User: How does an antibody grip a surface made largely of loops, where charged side chains and exposed backbone need polar partners and hydrophobic residues are scattered among them? My target is a bacterial protein containing a YjdM C-terminal domain.

Target sequence: MAVVDVNGVELQSGDNIVVIKDLKLKGSKNSVKQGTKAKIRLTKNENEVECKLDKLGTVVLKTEFIRKA

Starting antibody Fv: VH: EVQLLESGGGLVQPGGSLRLSCAASGFTFSRYPMSWVRQAPGKGLEWVSSIFPKPGHIYYADSVKGRFTISRDNSKNTLYLQMNSLRAEDTAVYYCARQGAISRSGKTTQVVWGQGTTVTVSS VL: QAVLTQPASLSASPGASASLTCTLRSGINVGDYMIYWYQQKPGSPPQYLLRYDSESLKQQGSGVPSRFSGSKDASANAGILLISGLQSEDEADYYCMITLELAQVFGGGTKLTVL

Predicted complex (target, then binder):
């Protein structure tokens, strides 16, 4: 099954995305703000992607919270 | 080919309940996000609720939170909207809609709407 | 105030072009959103026309003529539906929509009259 963003647009590793709402990171007091841009890597889980964010390291984002740039 | 057919509308008194159904055919129902959108007489379109393929991914408009429940039965290819504590402002045609997809390989699916079912909340 | 604002009505002549706008409120930027467009004729359900994010990320609805196209006007913070070569059957209500924080938000609709 294809990995898709909030609008049903297919994602691939190396795509740039934008976070579409403020997100709290589990196990952390830090958050990811709406509008954050990142390059993603697909995982084995079709409902999420990985990305590296400045100051936050590698984070996992649910695909419904991102859009392809 | 892709078809969505709503049913279950009718006349109900304020405070009453109705359950809407949307029978889906012509696509793999379990793979698509589905939505309810309503239109009051003479008014524009208003999103009511969406349900995604993955469990727990359900979203509601503020105007219906706590009163309406969206659900799906993938074995019956059917989307549901349970409407409780109905109000006059819930009077509308209720449409079922399937979200589309855009793929890199050129395979795409478009947004599809049903024909609607009418709910009238009146004394 | 309203997330999406559309003019209530628009008139244009057969064969001309109509440019229907969908303006996002202050504080959200049209460049960040895929704009969906729907057509609705009296007594009928809405019909999907197209969606537009950029020239490299857009989709025309099945059977929708190429004279319908989407774009964005960044200076006006608006999505645009352009209908060229207007025909009498293009007379309809037109709605825009975006996904805002997982909610779908519709504009109020524009009634296009072809005369």
């Amino acid at each position: 099954m294809a990995v898709v963003d909030v609008n049903g647009v297919e994602l691939q590793s190396g795509d740039n995305i934008v976070v579409i709402k403020d997100l709290k990171l589990k196990g952390s007091k830090n958050s990811v703000k709406q509008g954050t841009k990142a390059k993603i890597r697909l995982t084995k889980n079709e409902n999420e992607v990985e990305c590296k964010l400045d100051k936050l390291g590698t984070v996992v984002l649910k695909t419904e919270f991102i859009r392809k740039a | 080919e892709v078809q969505l057919l709503e049913s279950g509308g009718g006349l109900v008194q304020p405070g009453g309940s109705l359950r809407l159904s949307c029978a889906a055919s012509g696509f793999t129902f379990s793979r698509y996000p589905m939505s309810w959108v309503r239109q009051a007489p003479g008014k524009g379109l208003e999103w009511v609720s969406s349900i995604f393929p993955k469990p727990g991914h359900i979203y509601y408009a503020d105007s219906v939170k706590g009163r309406f429940t969206i659900s799906r039965d993938n074995s019956k290819n059917t989307l549901y909207l349970q409407m409780n504590s109905l109000r006059a402002e819930d009077t509308a045609v209720y449409y079922c809609a399937r979200q589309g997809a855009i793929s890199r390989s050129g395979k795409t699916t478009q947004v599809v709407w049903g024909q609607g079912t009418t709910v009238t909340v009146s004394s | 105030q309203a997330v999406l604002t559309q003019p209530a009505s628009l008139s244009a002549s057969p064969g001309a072009s109509a440019s229907l706008t969908c303006t996002l409120r202050s504080g959200i930027n049209v460049g960040d959103y895929m704009i969906y467009w729907y057509q609705q004729k009296p007594g009928s359900p809405p019909q999907y026309l197209l969606r537009y994010d950029s020239e490299s990320l857009k989709q025309q609805g099945s059977g929708v003529p190429s004279r319908f196209s989407g774009s964005k006007d960044a200076s006006a913070n608006a999505g645009i539906l352009l209908i060229s070569g207007l025909q009498s059957e293009d007379e309809a209500d037109y709605y825009c929509m975006i996904t805002l924080e997982l909610a779908q938000v519709f504009g109020g609709g524009t009634k296009l009259t072809v005369l």

Advisor: It has to replace the water it displaces with well-placed hydrogen bonds and close packing. Every structure and effect described here comes from a computational prediction, with nothing measured.

HC and LC mark the binder's heavy and light chains, numbered sequentially rather than by an antibody scheme. Each trial edits the incumbent, the best design so far, and is judged against it.

User: I'm tempted to drop LC Y33D from the panel. Would that mean missing a better predicted binder?

Advisor: No, drop it; predicted binding declines. LC Y33, in CDR-L1, hydrogen bonds to target Q34. Aspartate replaces a broad, neutral ring with a short, charged group that is costly to bury. The variant has no reliably modelled pose, so the contacts cannot say which difference matters.

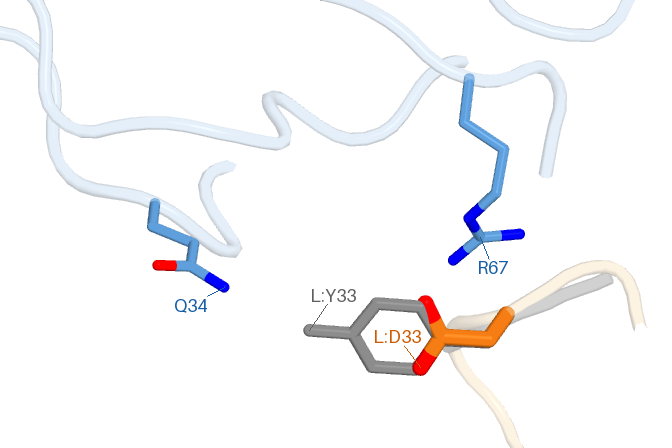
LC Y33D is shown with target Q34 and R67, with the old side chain gray, the new one orange and target residues blue. Here and below, any dashes link polar atoms that lie close in one sampled model; the text goes by what most predictions agree on, which may be fewer bonds.

User: Judge the HC R104L variant: does predicted binding drop?

Advisor: Yes, it is predicted to drop. HC R104, in CDR-H3, forms a salt bridge with target D15, lies against and hydrogen bonds to target Q12, and bonds through its backbone to target E10. The leucine variant's placement is uncertain, but its side chain can make no polar bonds. Those probably outweigh any repulsion between arginine and nearby target K68.

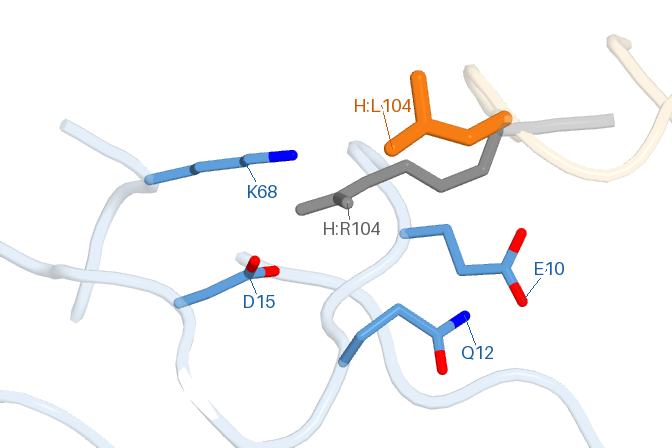
HC R104L is shown with target E10, Q12, D15 and K68.

User: So if I introduce LC Y33F, does modelled binding go down?

Advisor: No, modelled binding holds steady. Removing the hydroxyl removes the hydrogen bond, and phenylalanine only grazes target Q34 and R67. That bond therefore looks dispensable, and aspartate's trouble more likely comes from its charge or the missing ring. The incumbent keeps tyrosine.

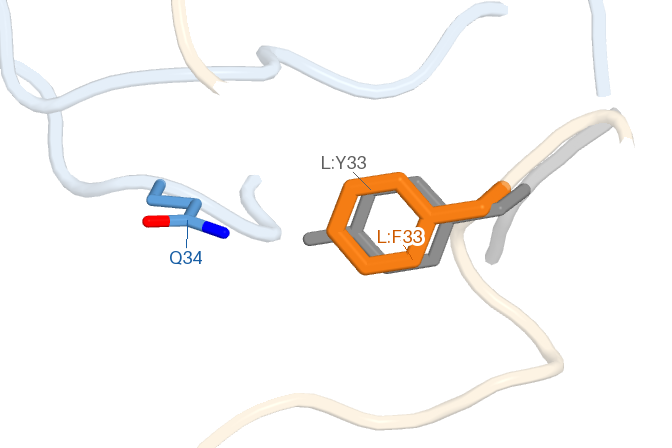
LC Y33F is shown with target Q34.

User: Would skipping LC D53Q mean missing a better predicted binder?

Advisor: No, it is predicted to bind about the same. LC D53, in CDR-L2, forms a salt bridge with target R67, whereas glutamine just brushes target A69. LC D32 also pairs with that arginine in the incumbent, which may make a second acid redundant. The edit is not carried forward.

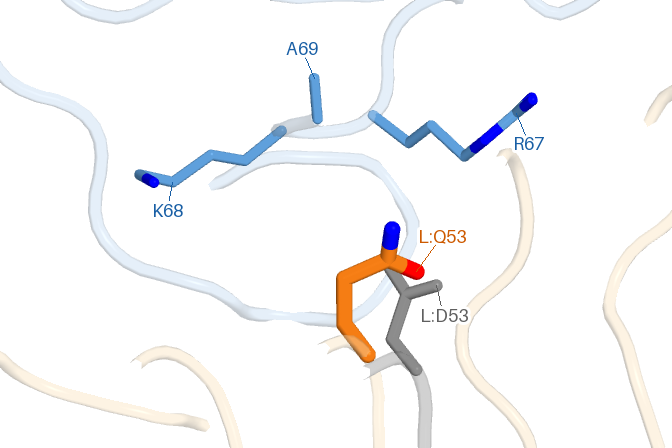
LC D53Q is shown with target R67, K68 and A69.

User: Judge LC R51K: does computed binding drop?

Advisor: Yes, computed binding drops. LC R51 is a framework residue that hydrogen bonds to the backbone of target N7. Lysine keeps the charge, yet the complex is no longer modelled with confidence. This suggests that arginine's reach or its flat array of hydrogen bond donors matters beyond charge alone.

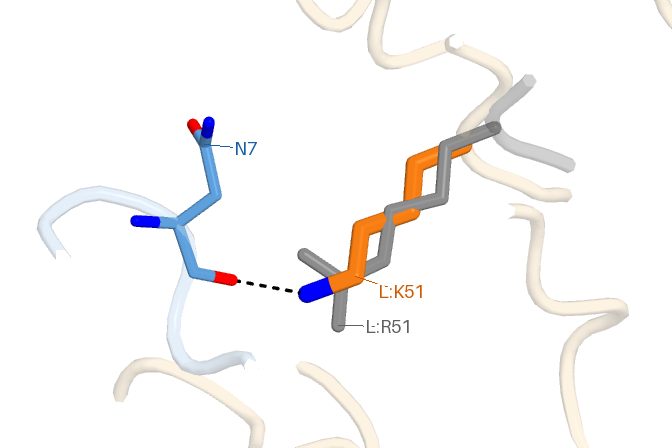
LC R51K is shown with target N7.

User: If I introduce LC Y36L, does predicted binding go down?

Advisor: No, it holds steady in the prediction. LC Y36, in CDR-L1, rests against target N7 and hydrogen bonds to it, while leucine makes no consistent target contact. The contacts do not explain why this loss is tolerated. The starting design remains the incumbent.

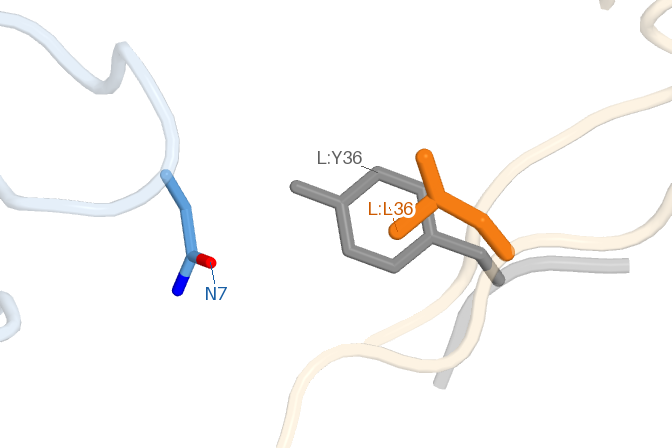
LC Y36L is shown with target N7.

User: I'm tempted to drop HC K54S. Would I miss a better predicted binder?

Advisor: Yes, keep it; it is predicted to bind far better. HC K54, in CDR-H2, lies against target E46 and N47 and forms a salt bridge with the glutamate. Serine retains only the packing against target N47.

An exposed salt bridge can return little once a flexible lysine is immobilized and partly stripped of water. A small residue may fit this loop at lower cost, though the contacts alone do not account for the gain. HC K54S joins the incumbent.

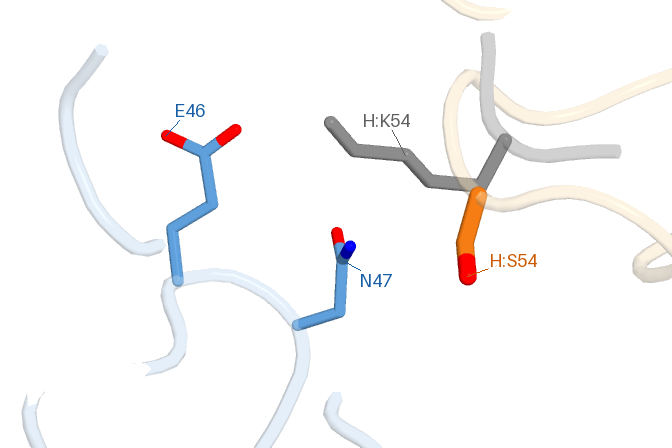
HC K54S is shown with target E46 and N47.

User: Judge the HC G100H variant: does modelled binding drop?

Advisor: Yes, modelled binding drops sharply. HC G100, in CDR-H3, lightly touches target N7 and G8, and the histidine variant has no dependable pose. Glycine fits tight spaces and allows unusual backbone angles, so a bulky ring may crowd or reshape the binder's loop.

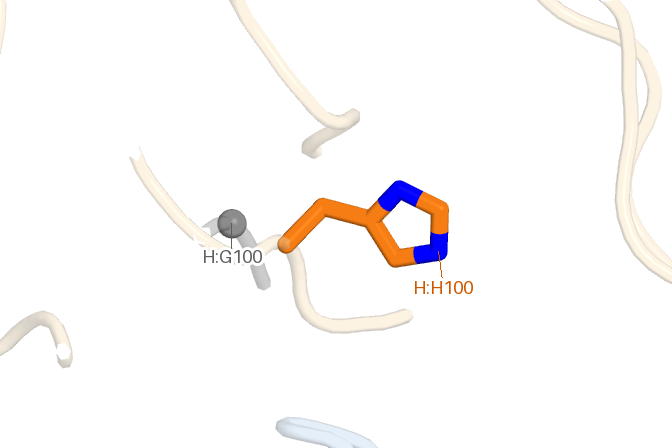
HC G100H is shown with no target residue close enough to be drawn.

User: So if I introduce HC I102Y, does computed binding go down?

Advisor: Yes, computed binding falls a long way. HC I102, in CDR-H3, packs against target V9 while its backbone hydrogen bonds to the backbones of target G8 and E10. Tyrosine keeps the first two contacts but loses the bond to target E10, and HC R104 stops packing against target Q12. The larger ring plausibly pushes the paired backbones out of alignment.

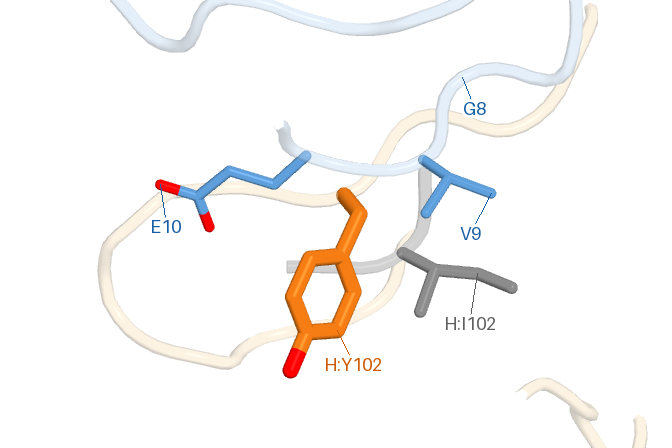
HC I102Y is shown with target G8, V9 and E10.

User: Would leaving out HC A101V mean missing a better predicted binder?

Advisor: Yes, keep it; predicted binding is far better. HC A101, in CDR-H3, only skims target G8. Valine adds a light touch on target V4, and HC R104 gains a hydrogen bond to the backbone of target E10.

The added contact is modest for so large an effect. Valine branches at its beta carbon and favors an extended backbone, so it may also steady this stretch against the target loop. The incumbent now carries HC K54S and A101V.

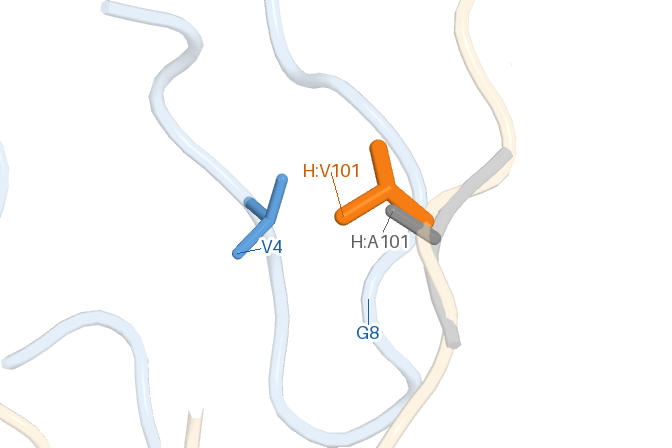
HC A101V is shown with target V4 and G8.

User: Judge LC R51H: is binding expected to drop?

Advisor: Yes, it is expected to drop steeply. Arginine at this framework position reaches the backbone of target N7, whereas histidine leaves the pose uncertain. Histidine is shorter and mostly neutral. Together with lysine's result, this points to a need for arginine's length and bonding geometry.

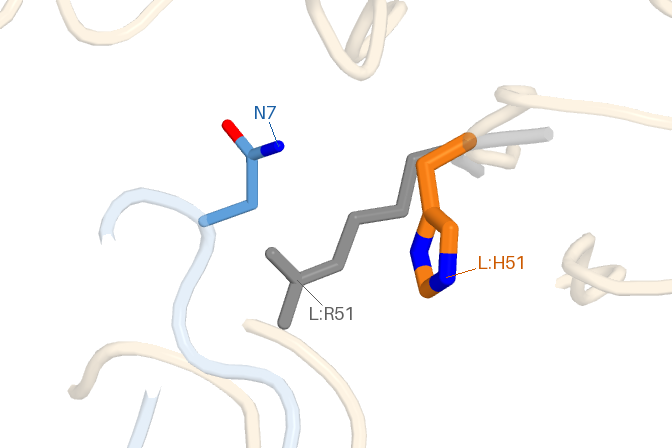
LC R51H is shown with target N7.

User: If I introduce HC I102L, does modelled binding go down?

Advisor: Yes, modelled binding drops. Leucine preserves the packing against target V9 and the backbone bonds to target G8 and E10, but HC R104 and S105 lose hydrogen bonds to that glutamate.

New contacts appear without compensating: HC S103 meets target E10, and HC Q99 and LC Y36 bond to the backbones of target V6 and N7, respectively. Moving the side chain's branch point seems to shift how the surrounding loop sits.

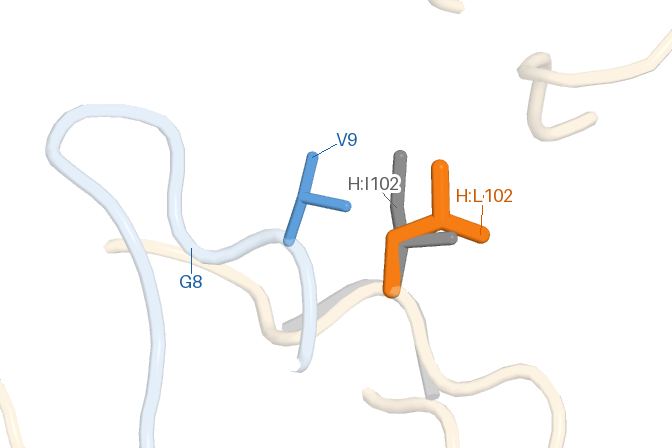
HC I102L is shown with target G8 and V9.

User: I'm tempted to drop HC H57Y. Would I miss a better predicted binder?

Advisor: No, drop it; predicted binding declines. HC H57, in CDR-H2, lies against target K62 and E64 and hydrogen bonds to the glutamate. Tyrosine still packs against both, but bonds to the lysine instead. Its longer side chain may be poorly placed to serve target E64.

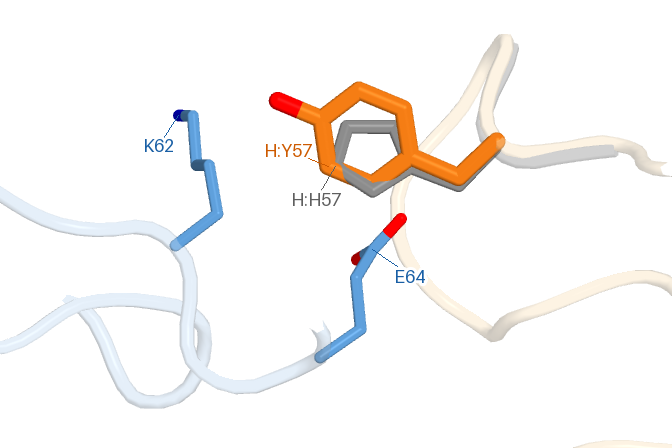
HC H57Y is shown with target K62 and E64.

User: Judge the HC I102V variant: does computed binding drop?

Advisor: Yes, computed binding drops heavily. Valine keeps isoleucine's contacts with target G8, V9 and E10. The same new contacts appear elsewhere as with leucine, while HC R104 loses its bond to the backbone of target E10.

These changes do not explain the size of the decline. Since tyrosine, leucine and valine all fare worse, the position seems to need both isoleucine's size and its branching.

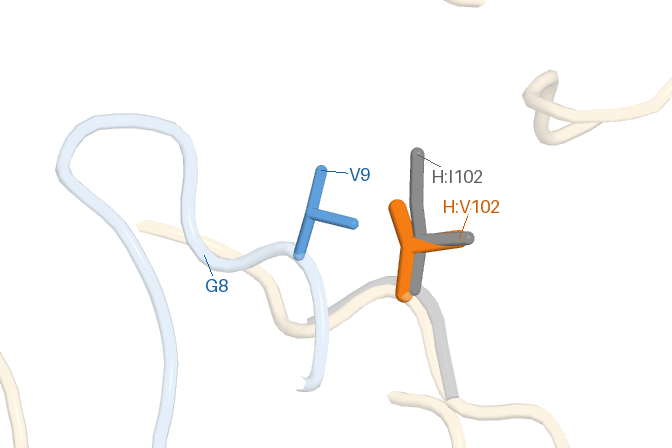
HC I102V is shown with target G8 and V9.

User: So if I introduce LC Y33R, does predicted binding go down?

Advisor: Yes, it is predicted to drop. In this incumbent LC Y33 only grazes target Q34, as does arginine, and HC Q99 gains a bond to the backbone of target V6. Nothing there explains the loss. With either charge disfavored and phenylalanine tolerated, a neutral aromatic ring may help support CDR-L1.

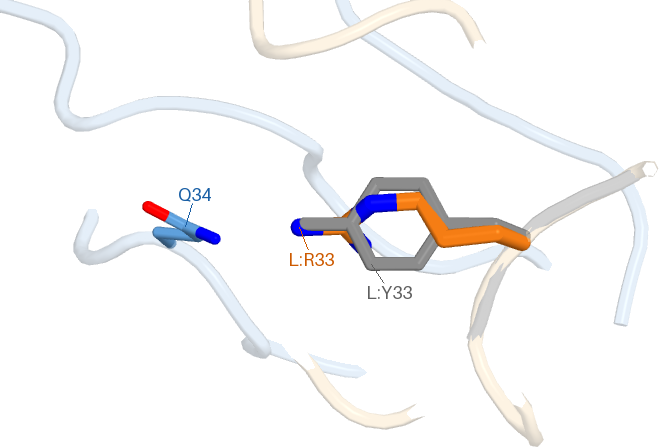
LC Y33R is shown with target Q34.

User: Would dropping HC H57S mean missing a better predicted binder?

Advisor: Yes, keep it; it is predicted to bind better. Serine gives up histidine's packing against target K62 and E64, but hydrogen bonds to both, where histidine bonds only to the glutamate. A hydroxyl can accept a bond from lysine while donating one to glutamate. Tyrosine has a hydroxyl too, so serine's advantage probably lies in holding it close to the backbone. HC H57S joins the incumbent.

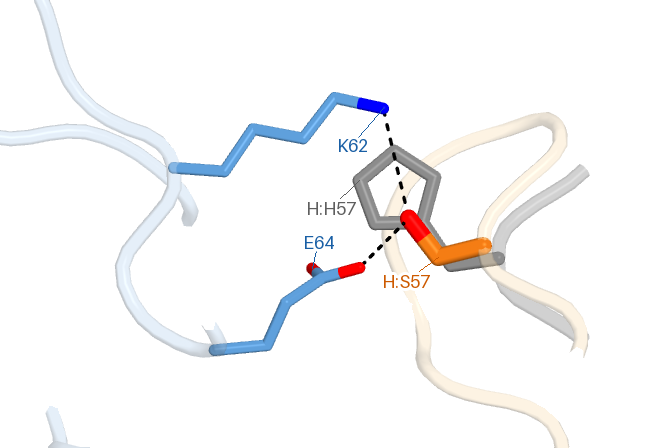
HC H57S is shown with target K62 and E64.

User: Which design comes out best overall?

Advisor: The one carrying HC K54S, H57S and A101V, with the LC unchanged. It is predicted to bind far better than the start, and its interface is modelled with confidence.

Final sequence: VH: EVQLLESGGGLVQPGGSLRLSCAASGFTFSRYPMSWVRQAPGKGLEWVSSIFPSPGSIYYADSVKGRFTISRDNSKNTLYLQMNSLRAEDTAVYYCARQGVISRSGKTTQVVWGQGTTVTVSS VL: QAVLTQPASLSASPGASASLTCTLRSGINVGDYMIYWYQQKPGSPPQYLLRYDSESLKQQGSGVPSRFSGSKDASANAGILLISGLQSEDEADYYCMITLELAQVFGGGTKLTVL

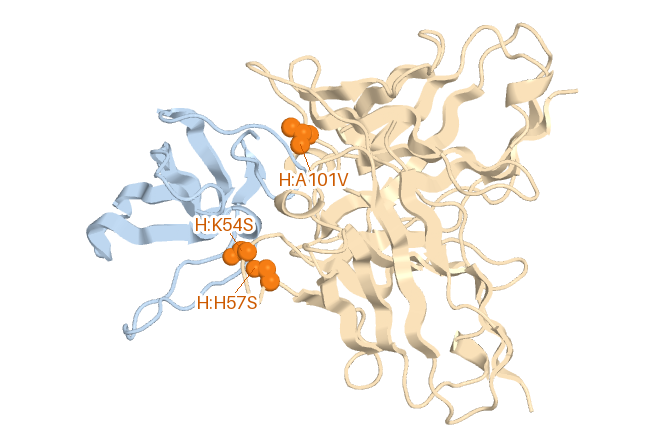
The whole final complex is shown with the target pale blue, the binder pale orange and the side chains from HC K54S, H57S and A101V as orange spheres.

User: What does this target want from a binder?

Advisor: The predictions favor a CDR-H3 that pairs backbone to backbone with target G8 and E10. That means glycine at HC 100, valine at HC 101 against target V4, isoleucine at HC 102 against target V9, and arginine at HC 104 reaching target Q12 and D15.

In CDR-H2 they favor small polar side chains, with serine at HC 54 beside target N47 and at HC 57 bridging target K62 and E64. On the LC they favor arginine at 51 for the backbone of target N7 and a neutral aromatic at 33, while LC Y36L and D53Q are each tolerated. LC D32 pairs with target R67, and LC L102 covers target K21, E64 and F65, though no trial tests either.

The predictions argue against bulk at HC 100, a longer ring at HC 57, charge at LC 33, leucine at HC 104, and even conservative replacements for HC I102 or LC R51.